# Antibody design against an archaeal DUF86 protein

The target is a DUF86 domain-containing protein from Archaea, or possibly one domain of it. Its site combines helices near both ends of the chain, a short middle stretch and the C-terminal tail. The binder is an antibody Fv, numbered sequentially along its heavy and light chains. All structures and binding effects here are predicted by computer, not measured.

Target: MVRDRIVRTKLQEIKENLTIVKKNLPETYEKFSKMGLVKDGIYKKIEFCIQNVIDICSILNADLELGLPADETAIIENITRHGIIDQNLSEKLKLMKGFRNILVHRYGNIHDKQAFTVINDNLGDFNQFIKEITHFLNENTVV

Starting design: VH: EVQLVESGGGLVKPGGSLKLSCAASGFTEEDGVMSWVRQSPEKRLEWVATIELWMDVTYYPDSVKGRFTISRDNAKNTLYLQMSSLRSDDTAIYYCTRRVIQEKLKEYWGQGTILTVSS VL: DIVVTQSPKFMSTSAGDRVSITCKARQDVYNYLNWYQQKPGQSPKLLIYRASNRLTGVPDRFTGSGSGTDFTLTISSVQSEDVADYFCQQSFNSSKTFGAGTKLELK

Modelled complex:
Amino acid sequence: MVRDRIVRTKLQEIKENLTIVKKNLPETYEKFSKMGLVKDGIYKKIEFCIQNVIDICSILNADLELGLPADETAIIENITRHGIIDQNLSEKLKLMKGFRNILVHRYGNIHDKQAFTVINDNLGDFNQFIKEITHFLNENTVV
Amino acid sequence: EVQLVESGGGLVKPGGSLKLSCAASGFTEEDGVMSWVRQSPEKRLEWVATIELWMDVTYYPDSVKGRFTISRDNAKNTLYLQMSSLRSDDTAIYYCTRRVIQEKLKEYWGQGTILTVSS
Amino acid sequence: DIVVTQSPKFMSTSAGDRVSITCKARQDVYNYLNWYQQKPGQSPKLLIYRASNRLTGVPDRFTGSGSGTDFTLTISSVQSEDVADYFCQQSFNSSKTFGAGTKLELK
Repeated sequence: MVRDRIVRTKLQEIKENLTIVKKNLPETYEKFSKMGLVKDGIYKKIEFCIQNVIDICSILNADLELGLPADETAIIENITRHGIIDQNLSEKLKLMKGFRNILVHRYGNIHDKQAFTVINDNLGDFNQFIKEITHFLNENTVV
Repeated sequence: EVQLVESGGGLVKPGGSLKLSCAASGFTEEDGVMSWVRQSPEKRLEWVATIELWMDVTYYPDSVKGRFTISRDNAKNTLYLQMSSLRSDDTAIYYCTRRVIQEKLKEYWGQGTILTVSS
Repeated sequence: DIVVTQSPKFMSTSAGDRVSITCKARQDVYNYLNWYQQKPGQSPKLLIYRASNRLTGVPDRFTGSGSGTDFTLTISSVQSEDVADYFCQQSFNSSKTFGAGTKLELK
């Protein structure tokens, strides 16, 4: 039995924070690098979205009794193995988890250019996640 | 009582546009998904659009992506399908469907509205 | 989009017979395979969802089975009201595709 309301609330939080990020994300790294506190806000909102992705996967692991995962990668693999998400999204979520670690450990400016590129190239992955989890919930609406 | 009533079908030239409507009654606005499914003259069924009612998440097959847009008006309790760049192979009966999120799965279908794309 | 192939295309049988309709997906769709019935002049009706779950009101003579790529709808004792077209549908990963259908007739 899935805690459907909690999962859907976390999905909505992802969507809301992505909207703010998209409105504030400039078209060039040069502009991005000069945004000051707004840049920090973008990083924090992306980190929050990634944490919500991981939290949703953890909730599904627990509620569907998919086994005790050893780590966050195992959580994603359990979700994939049980047909909740496809393999393409599974690979993207593993990369997303790695990106969160970069954001958490950001020291100085060594990662800003790389982070800008990753954010711009992968915002769509959150939408794909929203779509696949929402589809799963709708196909498994036994409450 | 649950009811789905489609309207807006008709004859359209290739390349044209048309907007279908589906009036829904007897539903709560937070439940489930609504979809458009079409059936060709050869009786083939094809799903063409879905909207999830909590967050308005939309889904389309490749055959109509970029040409069809599903939307809804909660105030009027109405589902829409905006179609553009119509082709002869879009000729079909278009059904409105609703799947309800409850203790047991329930799925409702309207009677359909006919679209003919012909020169 | 995930192609599903349904067979047979036509089936003529006698009342009381046991019949089976098969649906084969080109890739793993896990248990996300549904069965629809469409009687003449009516809209399609969902019979079976997620391979084997009957909707409320569907007679227990209808049984869905299978997983992965190979699925079967079985009618254990065909009744006259079962004359219809039957469609499988995969619903894995937000994609939804229907089989071409099976027309069931009584002799």

Each design is made from, and compared with, the best so far, called the incumbent.

## CDR-H2 and CDR-L3

Q: What happens with heavy Met55 to Asp and light Phe92 to Ser?

A: Met55 lies against target Leu11, Gln12 and Lys15, and Phe92 against target Gly83 and Asp86. Predicted binding is greatly reduced, and the antibody cannot be placed reliably. Both changes trade a nonpolar side chain for a smaller polar one, so lost packing at either could be responsible.

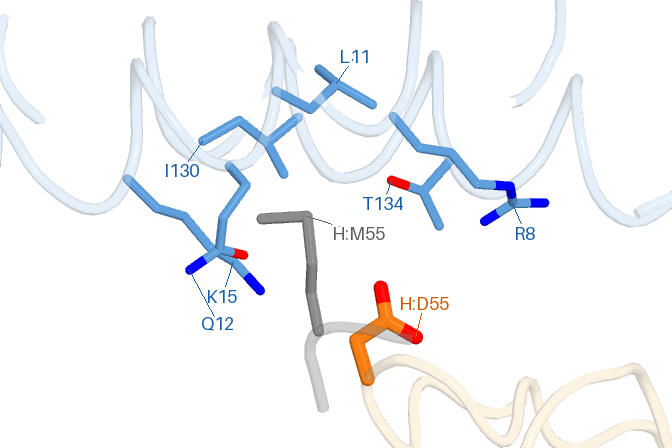
Heavy Met55 to Asp near target Leu11, Gln12 and Lys15, with the old side chain gray, the new one orange and target residues blue. Here and below, any dashes link polar atoms that lie close in one sampled model; the text goes by what most predictions agree on, which may be fewer bonds.

Q: What about heavy Tyr59 to Arg with light Asn93 to Leu?

A: Tyr59 rests on target Lys131 and His135 and hydrogen bonds to their backbone, while Asn93 hydrogen bonds to target Asp86. The pair is predicted to destabilize the complex severely. No dependable arrangement emerges. Arginine may be unwelcome beside Lys131, and leucine cannot make asparagine's hydrogen bond, but the effects are not separable.

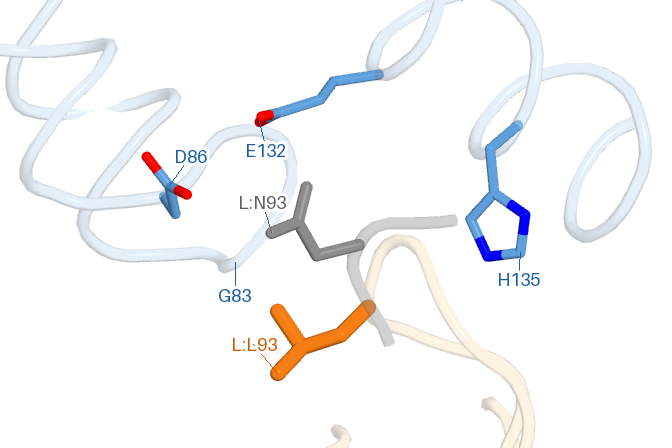
Light Asn93 to Leu near target Gly83, Asp86 and His135.

Q: How does heavy Met55 to Trp fare?

A: Besides its packing on target Leu11, Gln12 and Lys15, Met55 hydrogen bonds to Lys15 through its backbone. Predicted binding is sharply reduced, leaving no trustworthy model of the complex. Tryptophan is also hydrophobic, so the likely problem is shape: its broad, rigid rings may not fit where a slender chain does.

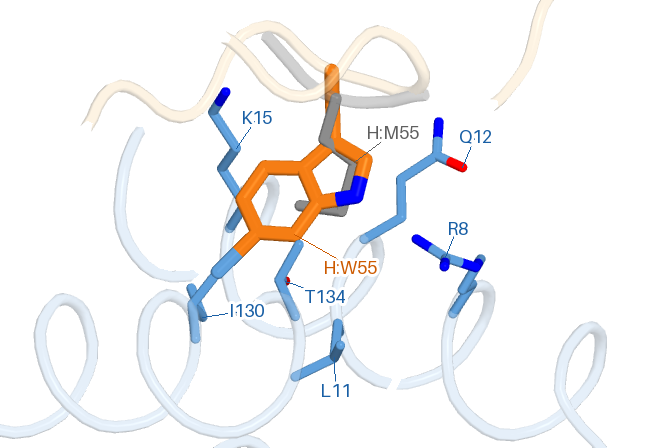
Heavy Met55 to Trp near target Leu11, Gln12 and Lys15.

## Along the target's C-terminal helix

Q: What follows from heavy Val57 to Pro with heavy Val100 to Lys?

A: Val57 sits against target Lys131 and Thr134, whereas Val100, in CDR-H3, has no lasting contact with the target. Predicted binding is much reduced, and the antibody's position becomes uncertain. Proline might distort CDR-H2, or lysine might disturb CDR-H3 from within.

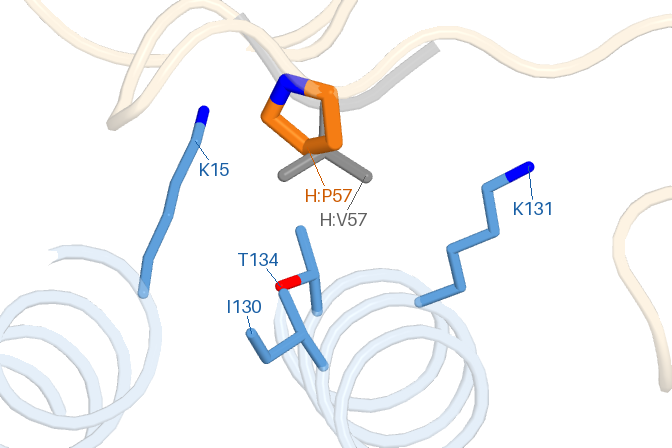
Heavy Val57 to Pro, overlaid on the earlier design's pose, near target Lys131 and Thr134.

Q: What if heavy Ile101 to Asp is combined with heavy Glu103 to Asp?

A: In CDR-H3, Ile101 leans on target Thr141, and Glu103 only grazes Thr141 and Val143. These changes are predicted to destabilize the complex strongly, with no clear binding arrangement. Short, charged side chains may cover the tail poorly or reshape the loop; neither change is tested alone.

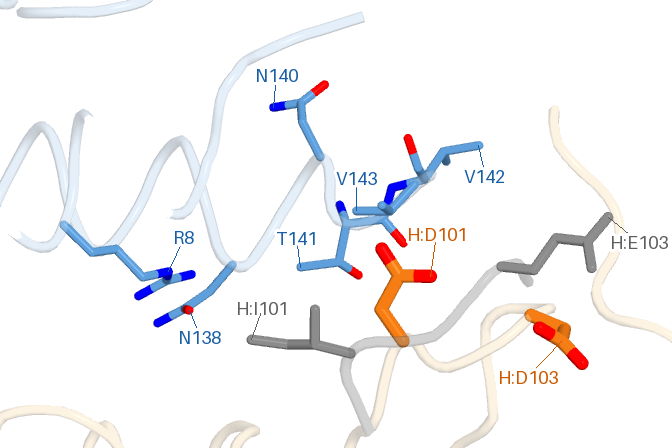
Heavy Ile101 to Asp and Glu103 to Asp, overlaid on the earlier design's pose, near target Thr141, Val142 and Val143.

Q: What does light Ser91 to Lys do?

A: Ser91 hydrogen bonds to target Glu139 and, through its backbone, to His135. Predicted binding is heavily reduced, and no convincing complex forms in the model. Although lysine complements glutamate in charge, it is probably too long here, and heavy Arg99 already pairs with Glu139.

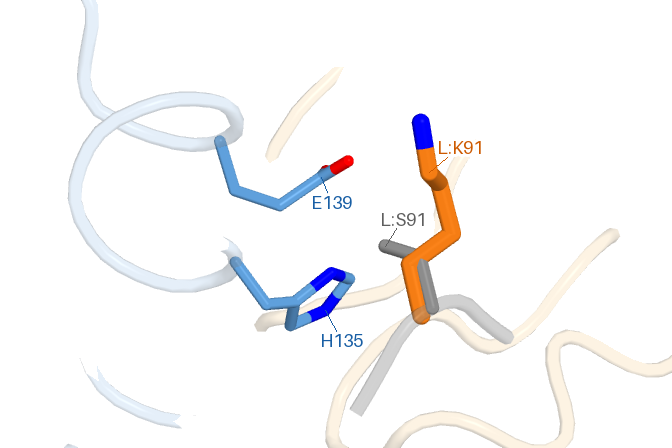
Light Ser91 to Lys, overlaid on the earlier design's pose, near target His135 and Glu139.

Q: And heavy Val33 to Gly?

A: Val33, in CDR-H1, nestles against target Asn138. The change is predicted to destabilize the complex greatly, and the placement is unreliable. Removing the side chain probably leaves a gap and loosens the backbone. The starting design is still the incumbent.

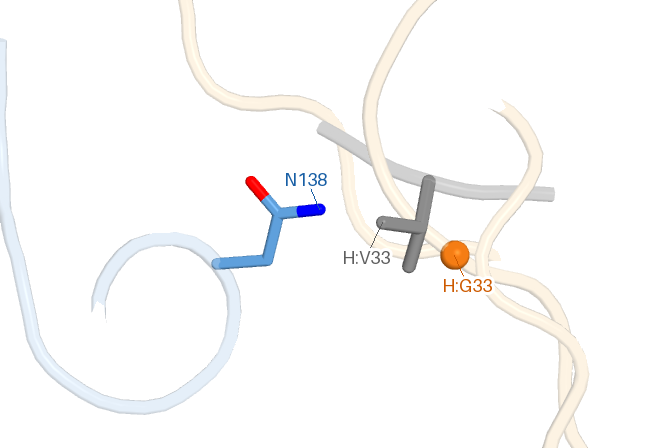
Heavy Val33 to Gly beside target Asn138.

## Around the target's N-terminal helix

Q: What is the effect of heavy Glu52 to Asp?

A: Glu52, in CDR-H2, forms a salt bridge with target Arg8 and touches Thr134. Predicted binding is improved. Asp52 keeps both interactions and adds a hydrogen bond to target Asn138. Being one carbon shorter, it seems to hold the same charge where it can serve both helices. This design becomes the incumbent.

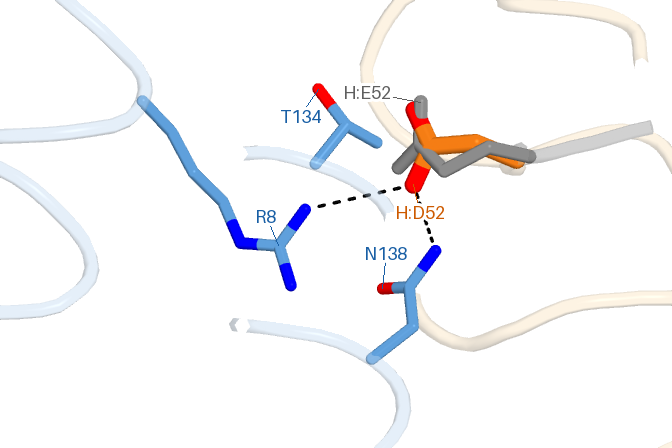
Heavy Glu52 to Asp among target Arg8, Thr134 and Asn138.

Q: What comes of heavy Asp52 to Gln?

A: Asp52 links target Arg8, Thr134 and Asn138. Predicted binding is reduced. Gln52 retains only the Thr134 contact, and although heavy Asp31 picks up a salt bridge with Arg8, that apparently does not compensate. Position 52 seems to favor both negative charge and short reach, so Asp52 stays.

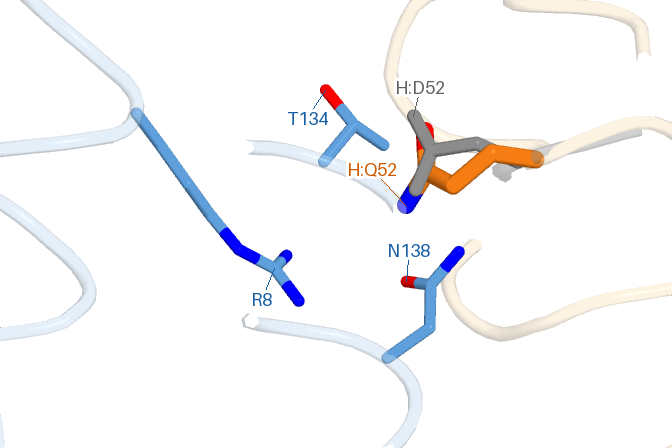
Heavy Asp52 to Gln among target Arg8, Thr134 and Asn138.

Q: How about heavy Met55 to Gln?

A: Met55 still covers target Leu11, Gln12 and Lys15. The swap is predicted to destabilize the complex. Gln55 keeps the Gln12 contact and the backbone bond to Lys15, and gains a hydrogen bond to the backbone of target Arg8, but no longer packs against Leu11 or Lys15. The new bond is probably a poor exchange for nonpolar contact.

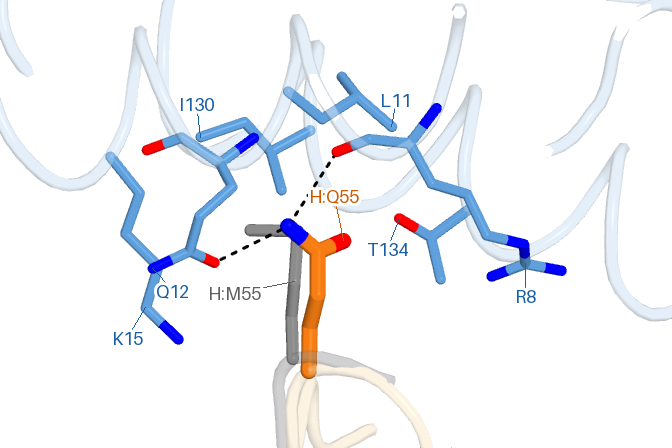
Heavy Met55 to Gln near target Arg8, Leu11, Gln12 and Lys15.

## The target's tail and the light-chain side

Q: What happens with heavy Ile101 to Glu?

A: In the incumbent, Ile101 touches target Thr141 and Val142. Predicted binding is essentially unchanged. Glu101 stays against Thr141 and replaces the Val142 packing with a hydrogen bond to its backbone, plausibly an even trade. Negative charge here is therefore unlikely to explain the earlier double-aspartate result by itself. Ile101 is retained.

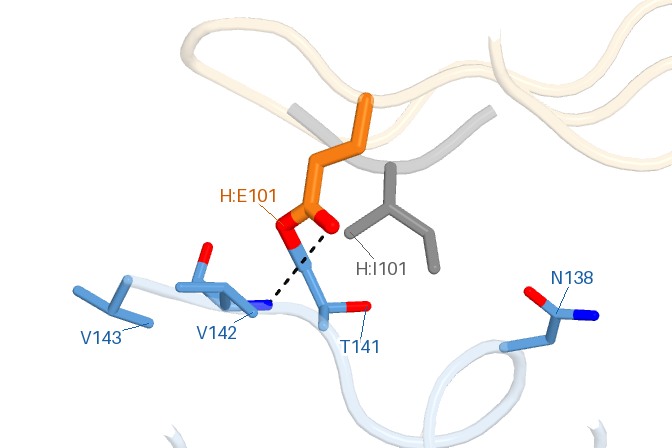
Heavy Ile101 to Glu beside target Thr141 and Val142.

Q: How do heavy Tyr59 to Trp and light Phe92 to Asp fare together?

A: Tyr59 packs against target Lys131 and His135 and bonds to their backbone; Phe92 now covers target Gly83 and makes a backbone hydrogen bond to His135. Predicted binding is reduced. Trp59 touches Lys131, Thr134 and His135 without hydrogen bonding, and Asp92 merely brushes Gly83 and His135. Light Asn93 gains a backbone bond to His135, but heavy Val57 leaves Thr134 and heavy Ile101 leaves Val142. Losing either tyrosine's hydroxyl or phenylalanine's ring could account for the result.

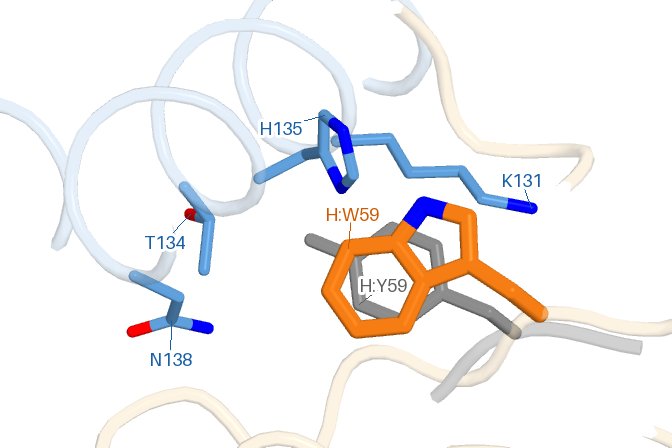
Heavy Tyr59 to Trp near target Lys131, Thr134 and His135.

Q: What does light Tyr32 to Phe do?

A: Tyr32, in CDR-L1, lies on target Phe136 and hydrogen bonds to Asn140. The change is predicted neither to stabilize nor to destabilize the complex appreciably. Phe32 packs against target Gly83, Phe136 and Asn140, and light Arg50 gains a bond to Asn140's backbone. Heavy Ile101 loses Val142, and light Phe92 its bond to His135. The hydroxyl seems dispensable, but the incumbent stands.

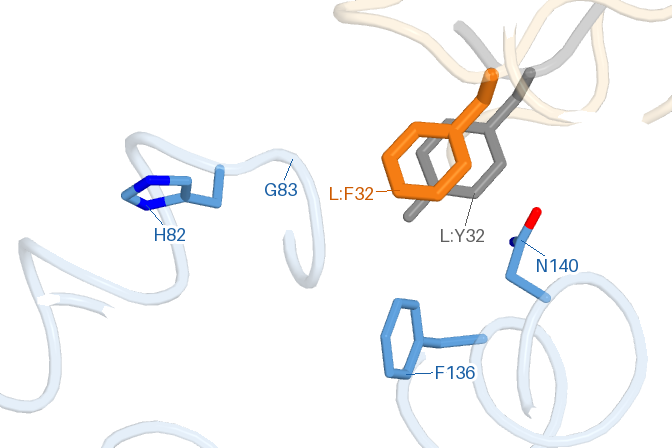
Light Tyr32 to Phe near target Gly83, Phe136 and Asn140.

Q: What about light Tyr30 to Asp with light Ser91 to Ile?

A: Tyr30 covers target His82 and Gly83, while Ser91 bonds to target His135 and Glu139. Predicted binding is about unchanged. Asp30 makes no persistent contact; Ile91 keeps the backbone bond to His135 and rests on Glu139 without bonding to it. Light Tyr49 gains contact with Glu139 and light Ser94 with His135, while heavy Val57 loses Thr134 and heavy Ile101 loses Val142. Gains and losses may cancel, and neither change is kept.

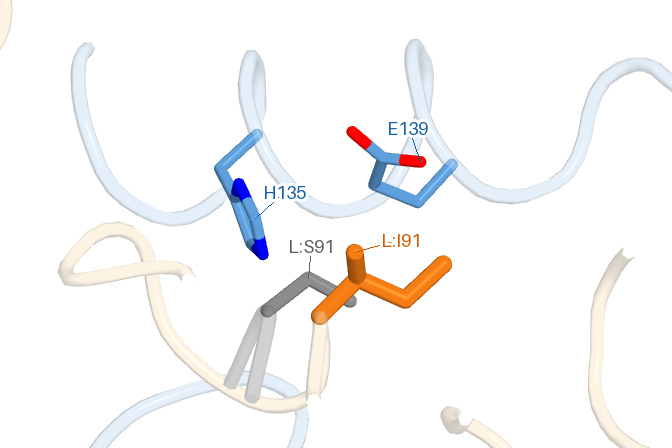
Light Ser91 to Ile beside target His135 and Glu139.

## CDR-H2 between the helices

Q: What follows from heavy Met55 to Thr?

A: Met55 spans target Leu11, Gln12 and Lys15. Predicted binding is greatly reduced. Thr55 holds only the backbone bond to Lys15, and heavy Val57 loses contact with target Thr134. Threonine is probably too short and polar to cover this patch.

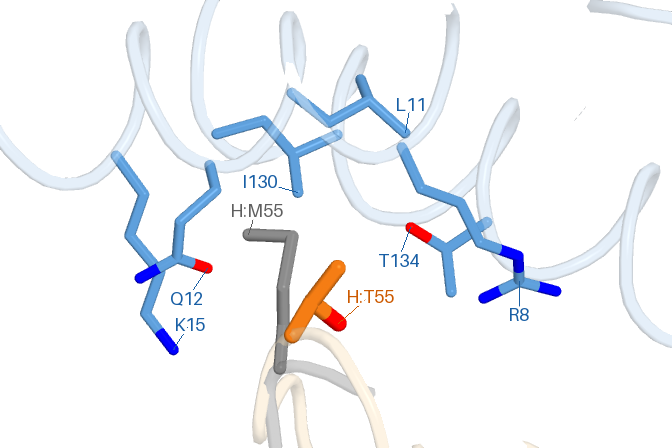
Heavy Met55 to Thr near target Leu11, Gln12 and Lys15.

Q: What comes of heavy Trp54 to Gln with heavy Met55 to Leu?

A: Trp54 lies against target Arg8, next to Met55 on Leu11, Gln12 and Lys15. Together the changes are predicted to stabilize the complex. Gln54 still touches Arg8; Leu55 packs against Leu11 and Gln12 and keeps only the backbone bond at Lys15. Heavy Ile101 loses target Val142. These contacts do not explain the gain. Leucine may fit more snugly, or glutamine may suit the charged Arg8, but neither can be credited alone. This design becomes the incumbent.

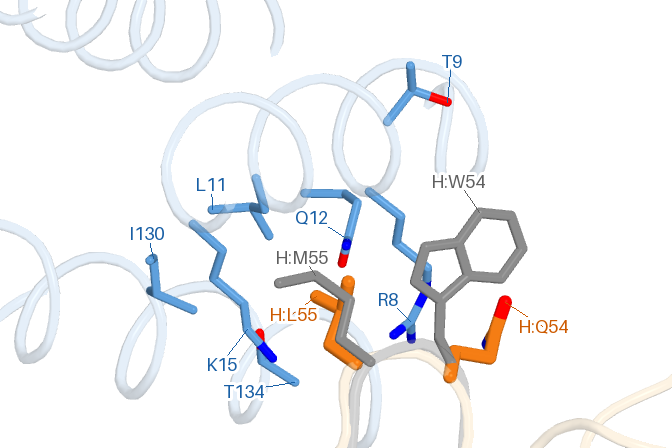
Heavy Trp54 to Gln and Met55 to Leu near target Arg8, Leu11, Gln12 and Lys15.

Q: What is the effect of heavy Asp52 to Glu with heavy Val57 to Asp?

A: Asp52 engages target Arg8, Thr134 and Asn138, and Val57 sits against target Lys131 and Thr134. Predicted binding is sharply reduced, with no credible placement. Returning to glutamate probably gives up the earlier gain. Since the starting design holds its position with Glu52, replacing valine with a charged group may add to the damage, though that change is not isolated.

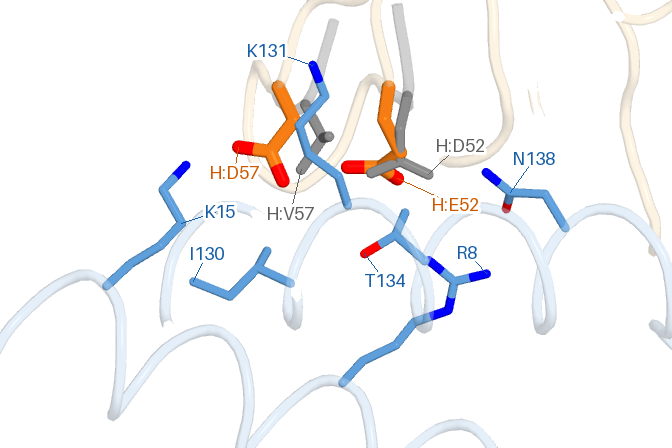
Heavy Asp52 to Glu and Val57 to Asp, overlaid on the earlier design's pose, near target Arg8, Lys131, Thr134 and Asn138.

## What this target wants from a binder

The best design carries heavy Glu52 to Asp, Trp54 to Gln and Met55 to Leu, all in CDR-H2. Its predicted binding is greatly improved over the start, and its modelled interface is moderately confident.

Final design: VH: EVQLVESGGGLVKPGGSLKLSCAASGFTEEDGVMSWVRQSPEKRLEWVATIDLQLDVTYYPDSVKGRFTISRDNAKNTLYLQMSSLRSDDTAIYYCTRRVIQEKLKEYWGQGTILTVSS VL: DIVVTQSPKFMSTSAGDRVSITCKARQDVYNYLNWYQQKPGQSPKLLIYRASNRLTGVPDRFTGSGSGTDFTLTISSVQSEDVADYFCQQSFNSSKTFGAGTKLELK

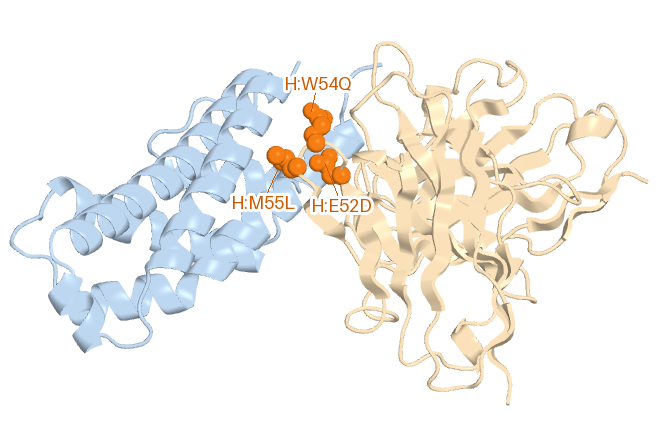
The whole final complex, with the target pale blue, the binder pale orange and side chains that differ from the start as orange spheres.

The predictions favor a short acid at heavy 52, reaching target Arg8 and Asn138, and a medium-sized nonpolar side chain at heavy 55, covering Leu11 and Gln12. Leucine there is favored in combination with heavy Gln54.

Along the target's C-terminal helix, they support keeping compact nonpolar residues at heavy 33 and 57, and heavy Tyr59 against Lys131 and His135, although the evidence for 57 and 59 comes from paired changes. Heavy Arg99 and light Lys96 form salt bridges with target Glu139 in the final model, but neither is varied. Light Phe92 covers target Gly83, also without a separate test. Heavy 101 accepts isoleucine or glutamate, and light 32 tyrosine or phenylalanine.

The predictions argue against glutamine at heavy 52, bulky or polar side chains at heavy 55, glycine at heavy 33 and lysine at light 91. Near this site, a complementary charge or an extra hydrogen bond appears useful only when the side chain also fits.